# Designing a nanobody against a thioredoxin-like protein

An arginine projects from a helix of the target, a thioredoxin-like fold domain-containing protein from Bacillota, and meets several side chains of the starting nanobody. Nearby lie a tyrosine, a lysine and a serine-rich loop with acidic residues at either end. All structures and binding effects here are inferred by computation, and none has been observed experimentally.

Target sequence: MSEFASAFNLISAVAAEEAINTQEKVILFVGRPTCPYCQRFEPKLTTVVKANNLTVDYLHSEDFSQFENIQAFRDKYGIKTVPGLLVAENGQVRVVCDSSLSEEEILDFIG

Starting nanobody: QVKLEESGGGLVQAGGSLRLSCAASGSISSISEIGWFRQAPGKEREFVADIDLRDGKMYYADSVKGRFTIYRDNYKNTVYLQMNSLKPEDTAVYYCNAAGRNPEYQYWGQGTQVTVSS

Backbone model:
Amino acid sequence: MSEFASAFNLISAVAAEEAINTQEKVILFVGRPTCPYCQRFEPKLTTVVKANNLTVDYLHSEDFSQFENIQAFRDKYGIKTVPGLLVAENGQVRVVCDSSLSEEEILDFIG
Amino acid sequence: QVKLEESGGGLVQAGGSLRLSCAASGSISSISEIGWFRQAPGKEREFVADIDLRDGKMYYADSVKGRFTIYRDNYKNTVYLQMNSLKPEDTAVYYCNAAGRNPEYQYWGQGTQVTVSS
């Protein structure tokens, strides 16, 4: 049984785009449970999220049912590899794709 | 340039223990974390455990929590994976990985085979 990304809100690519356009702040994790680097990153992000009472959405990068929408979303925002961490805030979007961020660096990126 | 050498793999019966070693050499001051991944035949490589050298925090895959322990030797640039209560499902090639602050710098060992017989 997998607990991967269980602390995050699973979201479609279409809903993630809508959230970016409508919400003051969006924190989005892009990844998949079978990716070793995502498996390294996810526990660090989970710890940060729980310690800071954050809300984070999760886009499953290999959800076959929405493959084209996911690829378009990733191309649009420059999410070239997984794990990806996207923050949309104040009309700006920033992305980092680095499984080796520390908990402190993740929190700093989130802002 | 970083070189990783794994050792300690072998054949063990279910319920047994093994300790894997990953010795790092070269430009090791640029490494921010060292961890273990494993790959069974026909499967993707999966995360096992990691230690962040910056703050000493340790992370484990759910499948190994409580059974495996990652730790470092303060004097030898070596990271260990103590594997207890081994199961046939733990059978895989285990790879050491070192990651630097620059995400393009990932270093892998050659792997060491762990085989757990039932």

Numbering runs sequentially along each chain, not by an antibody scheme. Each step edits the parent, the best design so far, and is compared with it. Edited residues always belong to the binder.

## 1. What does Tyr59→Ser do?

Tyr59 in CDR2 lies against target Lys44 and hydrogen-bonds to target Glu103. The edit brings a large predicted loss, and no reliable binding pose emerges. Serine keeps a hydroxyl, but probably cannot reach the glutamate or replace the ring's packing.

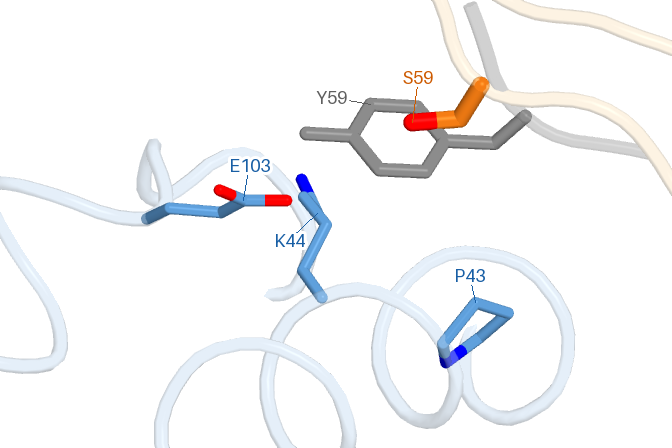
Tyr59→Ser near target Pro43, Lys44 and Glu103, with the old side chain gray, the new one orange and target residues blue. Here and below, any dashes link polar atoms that lie close in one sampled model; some don't hold up in repeat predictions, and the text doesn't count them.

## 2. How does Asp50→Tyr fare?

Asp50 in CDR2 forms a salt bridge with target Arg40. The variant underperforms in silico. Tyrosine rests against Arg40, while binder Phe37 and Phe47 lose their packing there. Despite new contacts elsewhere, the ring seems to crowd a spot better suited to a small acid.

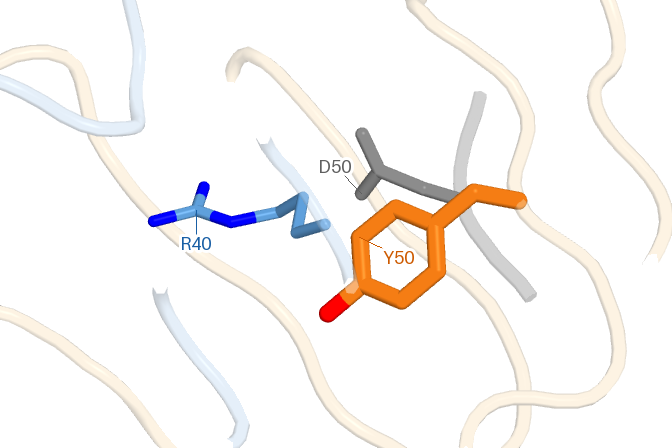
Asp50→Tyr beside target Arg40.

## 3. What follows from Tyr59→Asp with Gly100→Glu?

Tyr59 spans target Lys44 and Glu103, while Gly100 in CDR3 grazes target Ser100. The predicted loss is large, with no dependable pose. Removing the ring again could suffice to explain it, though both new acids may also be repelled by the target's acidic residues.

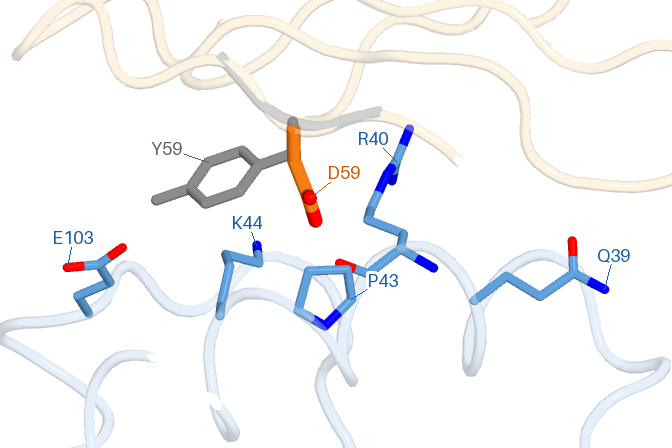
Tyr59→Asp, overlaid on the parent's pose, near target Arg40, Lys44 and Glu103.

## 4. What about Ser32→Phe with Lys57→Tyr?

Ser32 in CDR1 only brushes target Ser100, and Lys57 in CDR2 packs and pairs with target Glu103. This design badly underperforms in silico and finds no convincing pose. Tyrosine cannot supply the salt bridge, but added bulk at position 32 may matter too.

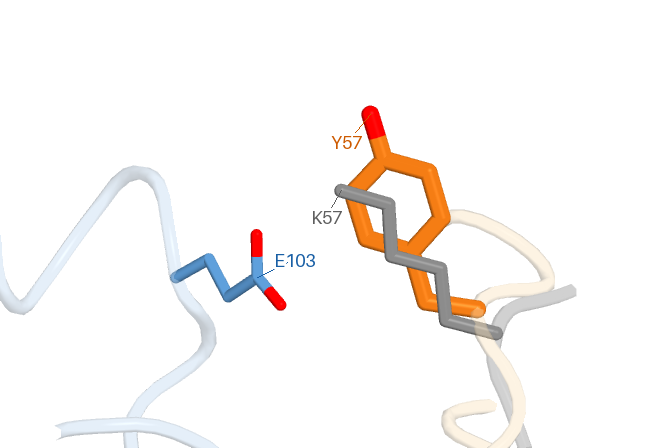
Lys57→Tyr beside target Glu103.

## 5. Where do Glu33→Trp and Arg101→Val lead?

Glu33 in CDR1 bridges to target Lys44 and contacts target Arg40 and Ser100. Arg101 in CDR3 pairs with target Glu105. A large predicted loss follows, leaving the pose unresolved. Hydrophobic side chains replace two complementary charges, and either substitution could be responsible.

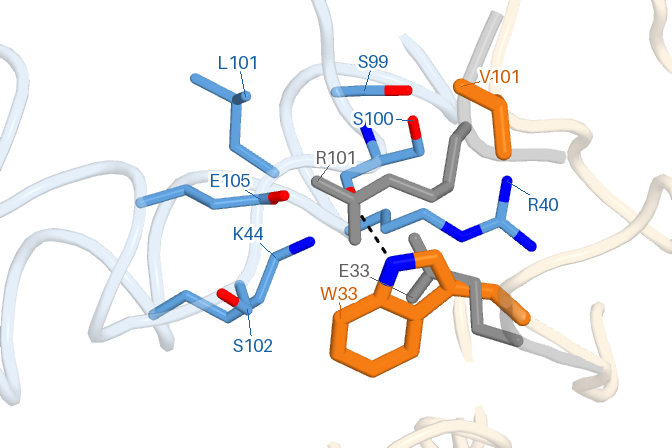
Glu33→Trp and Arg101→Val near target Arg40, Lys44, Ser100 and Glu105.

## 6. What happens with Ser32→His and Arg54→Trp?

Ser32 skims target Ser100. Arg54 in CDR2 hydrogen-bonds to that residue's backbone, rests on target Ser102 and pairs with target Glu105, though it sits near the like charge of target Lys44. The variant underperforms by a wide margin in silico, without a trustworthy pose. The two rings may fit poorly against this polar loop.

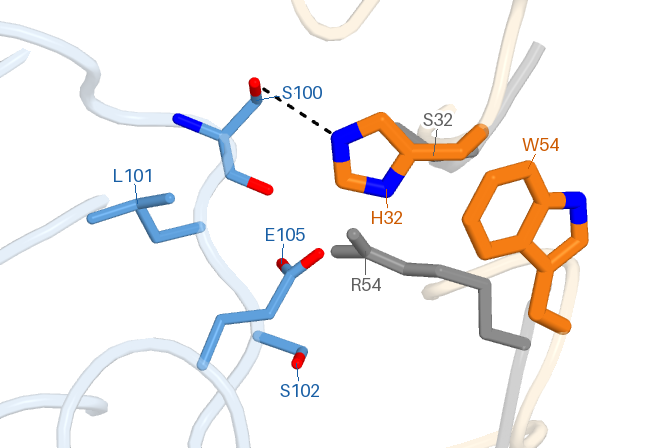
Arg54→Trp and Ser32→His by target Ser100, Ser102 and Glu105.

## 7. How do Arg54→Lys and Gln106→Asp compare with the parent?

Arg54 engages the target's serine loop and Glu105, and Gln106 in CDR3 leans on target Tyr37. Together the edits yield a predicted gain, and this design becomes the parent. Asp106 keeps the Tyr37 contact and forms a salt bridge with target Arg40, which binder Asp50 gives up. Lys54 makes no consistent contact. The new bridge is a plausible cause, though neither edit is tested alone.

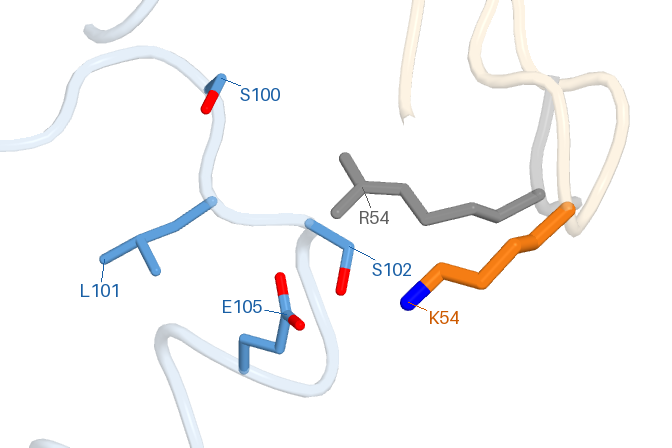
Arg54→Lys near target Ser100, Ser102 and Glu105.

## 8. What comes of Ala99→Asn with Arg101→Asn?

Ala99 in CDR3 lightly touches target Arg40 and Ser100. Arg101 now lies along target Ser100 and Leu101, hydrogen-bonding to the Ser100 backbone and pairing with target Glu105. The result is a large predicted loss with no credible pose. Asparagine lacks arginine's reach and charge, and may also crowd position 99.

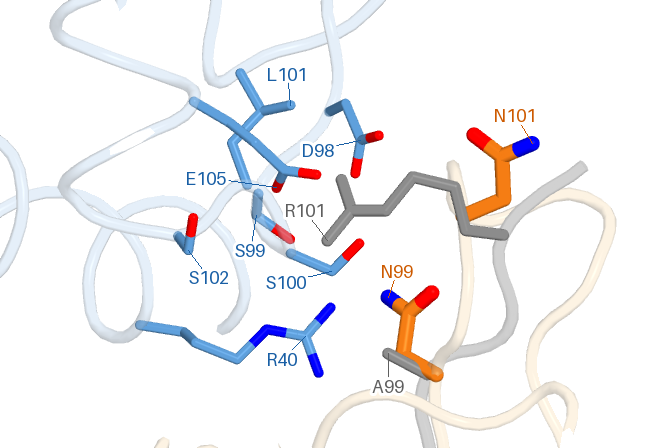
Arg101→Asn and Ala99→Asn, overlaid on the parent's pose, near target Arg40, Ser100 and Glu105.

## 9. What do Ser32→Phe and Asp52→Asn change?

Ser32 makes glancing contact with target Ser100, as Asp52 in CDR2 does with target Ser102. In silico the pair underperforms severely, and the pose is uncertain. Such faint contacts explain little, although Phe32 is shared with step 4.

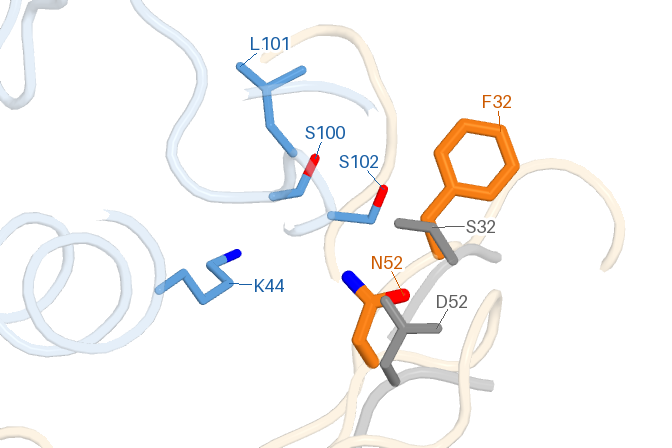
Asp52→Asn and Ser32→Phe near target Lys44, Ser100 and Ser102.

## 10. What does Ser32→Val do alone?

Ser32 sits at the edge of the interface by target Ser100. Valine gives a predicted loss. Its contact is just as faint, but target Arg40 trades its salt bridge with binder Asp106 for one with binder Glu33. A larger side chain here may disturb neighboring residues indirectly.

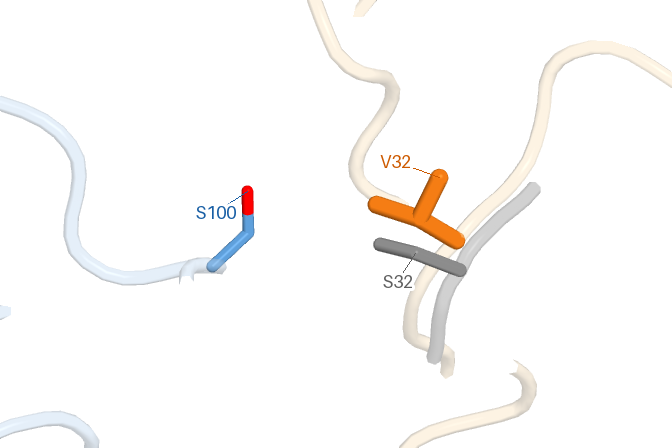
Ser32→Val beside target Ser100.

## 11. How does Lys57→Asn with Asp106→Met turn out?

Lys57 pairs with target Glu103, while Asp106 pairs with target Arg40 and touches target Tyr37. The variant heavily underperforms the parent in silico, and cannot be placed with confidence. Neutralizing two salt bridges is the likely reason, with each one's share unknown.

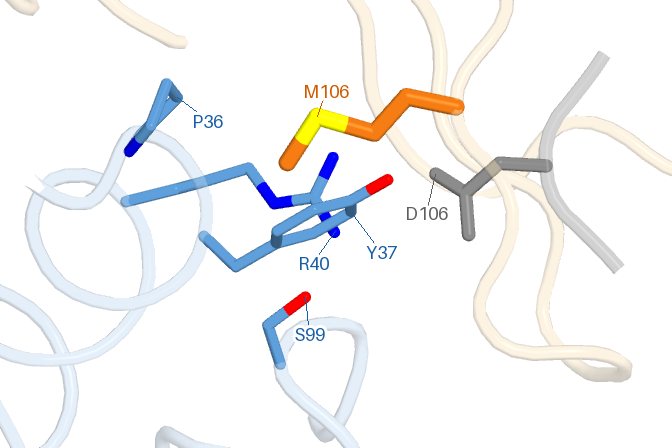
Asp106→Met near target Pro36, Tyr37 and Arg40.

## 12. What is the effect of Gly100→Ser?

Gly100 in CDR3 scarcely meets target Ser100. The edit outperforms the parent in silico and is carried forward. The new serine hydrogen-bonds through its backbone to target Ser100. Being less flexible than glycine, it may hold CDR3 in a shape that favors this bond.

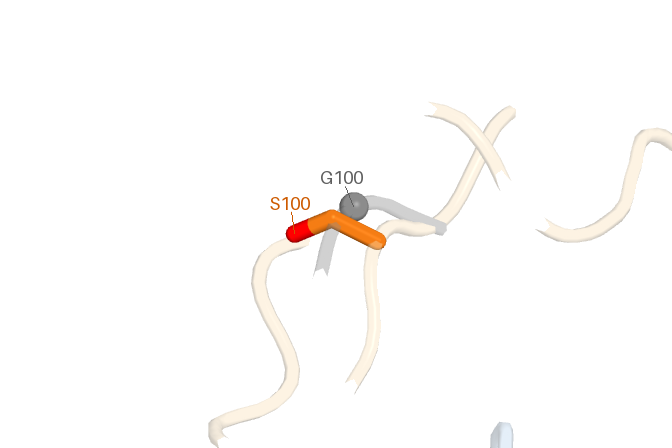
Gly100→Ser, with no target residue near enough to draw.

## 13. What results from Glu33→Asp with Pro103→Ser?

Glu33 now bridges to both target Arg40 and Lys44 and touches target Ser100, while Pro103 in CDR3 grazes target Asp98. There is a large predicted loss. The pose shifts, and Asp33 keeps only the Lys44 bridge. The new serine hydrogen-bonds to target Asp98 and Ser99, but binder Arg101 leaves target Ser100. A shorter acid or a looser CDR3 could each upset the fit.

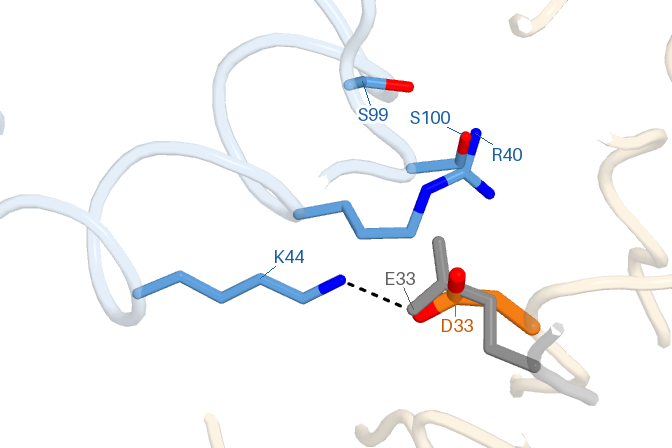
Glu33→Asp near target Arg40, Lys44 and Ser100.

## 14. How do Asp52→His and Tyr59→Trp fare?

Asp52 brushes target Ser102, and Tyr59 contacts target Lys44 and Glu103, hydrogen-bonding to the latter. The design underperforms sharply in silico. Histidine settles against Ser102, and tryptophan spreads across target Pro43, Lys44, Thr47 and Glu103 without the hydrogen bond. Broader packing apparently cannot offset losing that bond, the charge at position 52, or both.

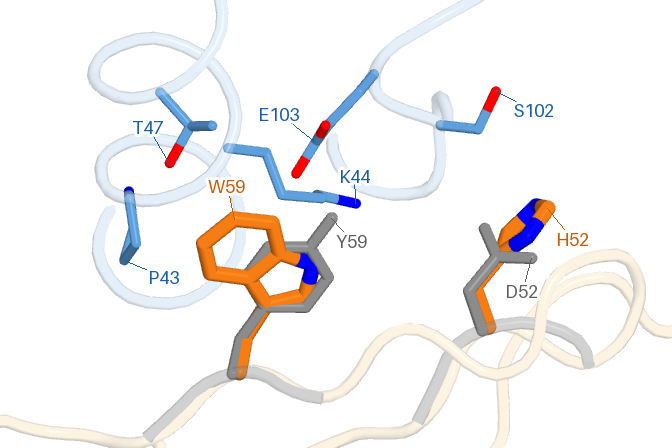
Tyr59→Trp and Asp52→His near target Pro43, Lys44, Thr47, Ser102 and Glu103.

## 15. What happens with Lys54→Arg and Glu104→Arg?

In this parent, Lys54 pairs with target Glu104. The binder's own Glu104, in CDR3, bridges to target Arg40 and runs along target Asp98, Ser99 and Ser100 with several hydrogen bonds, but sits close to Asp98's negative charge. The edits produce a predicted gain and are both kept.

Arg54 regains its original contacts, including the bridge to target Glu105. Binder Arg104 and Arg101 both pair with target Asp98. Turning repulsion into attraction there may outweigh placing Arg104 near target Arg40, though restoring Arg54 could contribute as well.

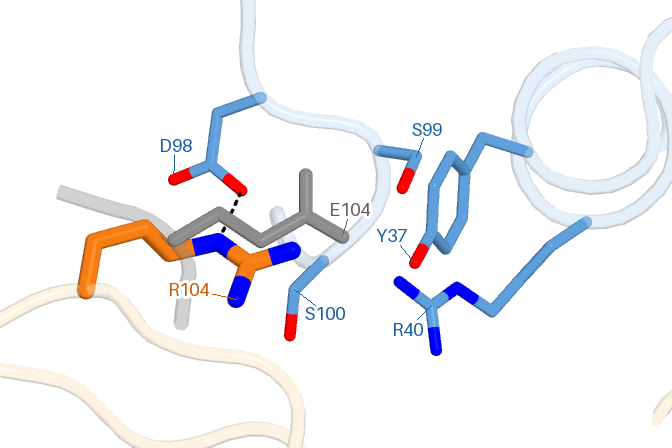
Glu104→Arg near target Arg40, Asp98, Ser99 and Ser100.

## 16. What about Ser32→Leu with Asn97→Ile?

Ser32 skims target Ser100, and Asn97 in CDR3 hydrogen-bonds to target Arg40. The predicted loss is substantial. Leucine adds no real contact, isoleucine hardly reaches Arg40, and binder Phe37 slips from Arg40 to target Tyr37. Removing a polar partner from the arginine probably hurts, and step 10 makes position 32 suspect too.

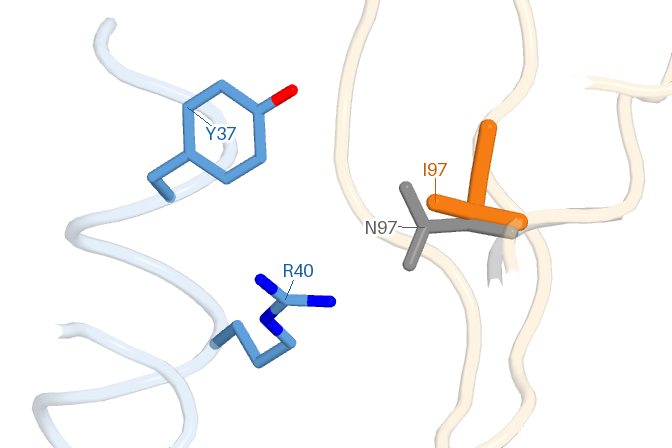
Asn97→Ile near target Tyr37 and Arg40.

## 17. Where do Asp55→Tyr and Tyr59→Val lead?

Asp55 in CDR2 lightly touches target Ser102, while Tyr59 links target Lys44 and Glu103. This variant greatly underperforms in silico. Valine contacts target Pro43 and Lys44 but cannot bond to Glu103. Tyr55 rests on Ser102 and may displace binder Arg54, which loses its hold on the serine loop. Either change could be costly.

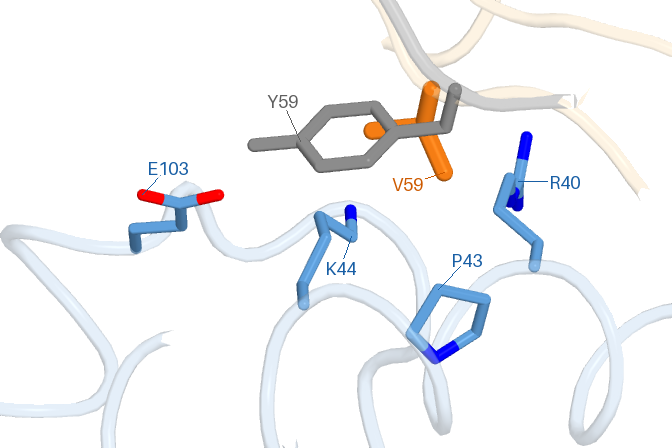
Tyr59→Val near target Pro43, Lys44 and Glu103.

## 18. What do Asn97→Asp and Asp106→Ser do?

Asn97 hydrogen-bonds to target Arg40, and Asp106 pairs with that arginine while leaning on target Tyr37. A large predicted loss results. Asp97 forms its own bridge to Arg40, but Ser106 has no lasting contact, and binder Glu44 loses its bridge to target Arg32. The acid's position seems to matter, beyond simply having one near Arg40.

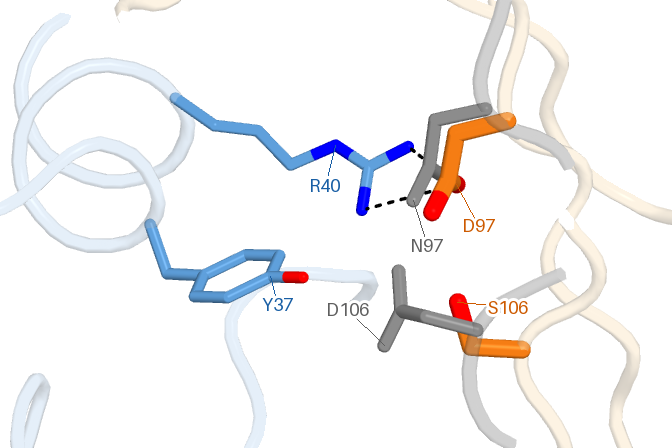
Asn97→Asp and Asp106→Ser near target Tyr37 and Arg40.

## 19. How does Arg104→Leu compare?

Arg104 packs and pairs with target Asp98, close to the like charge of target Arg40. Leucine underperforms in silico, so arginine stays. The packing survives and the repulsion disappears, but so does the salt bridge, suggesting that the attraction is worth its cost.

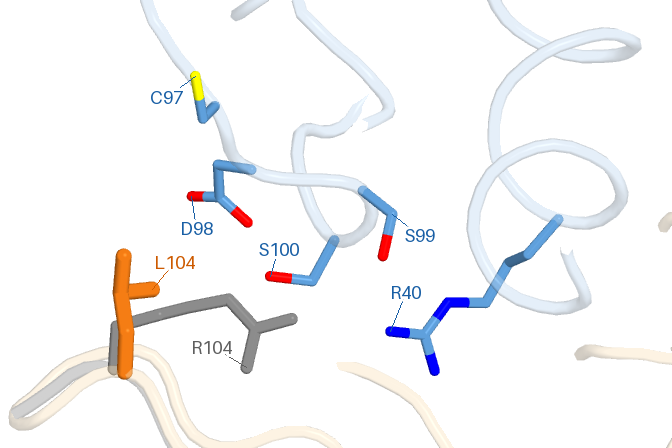
Arg104→Leu near target Arg40, Asp98 and Ser100.

## What does this target want from a binder?

The best design comes from step 15 and shows a large predicted gain over the start, with a confidently modelled interface. It carries Gly100→Ser, Glu104→Arg and Gln106→Asp, with position 54 back to arginine.

Final nanobody: QVKLEESGGGLVQAGGSLRLSCAASGSISSISEIGWFRQAPGKEREFVADIDLRDGKMYYADSVKGRFTIYRDNYKNTVYLQMNSLKPEDTAVYYCNAASRNPRYDYWGQGTQVTVSS

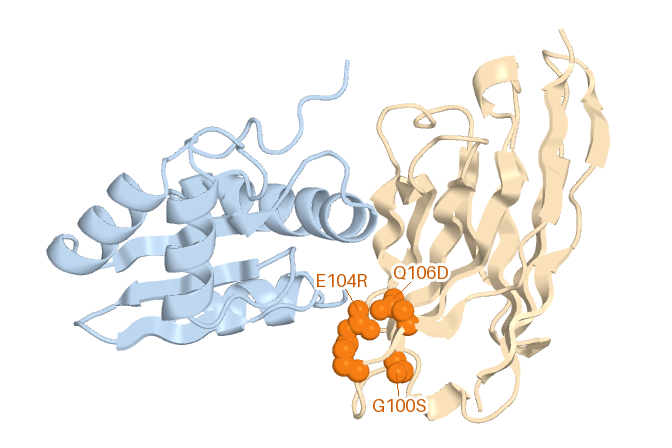
The final complex, with the target pale blue, the binder pale orange and side chains that differ from the start as orange spheres.

The predictions favor surrounding target Arg40 with small polar groups and aromatic packing. Binder Asp106 supplies the salt bridge, Asn97 a hydrogen bond, and Asp50 a compact neighbor. Framework residues Phe37 and Phe47 lie against the same arginine, and Trp108 against target Tyr37, though none of these aromatics is varied here.

Elsewhere the models favor long, complementary charges: binder Glu33 for target Lys44, Lys57 for target Glu103, Arg54 and Arg101 for target Glu105, and Arg101 and Arg104 for target Asp98. Much of this evidence comes from paired edits. Single edits more directly support tyrosine at binder position 59, combining packing with a hydrogen bond, serine at 32 and 100, aspartate at 50 and arginine at 104.

The predictions argue against enlarging binder position 32, replacing Tyr59, or exchanging salt bridges for hydrophobic bulk. On this polar surface, they favor well-placed charges and hydrogen bonds over extra contact alone.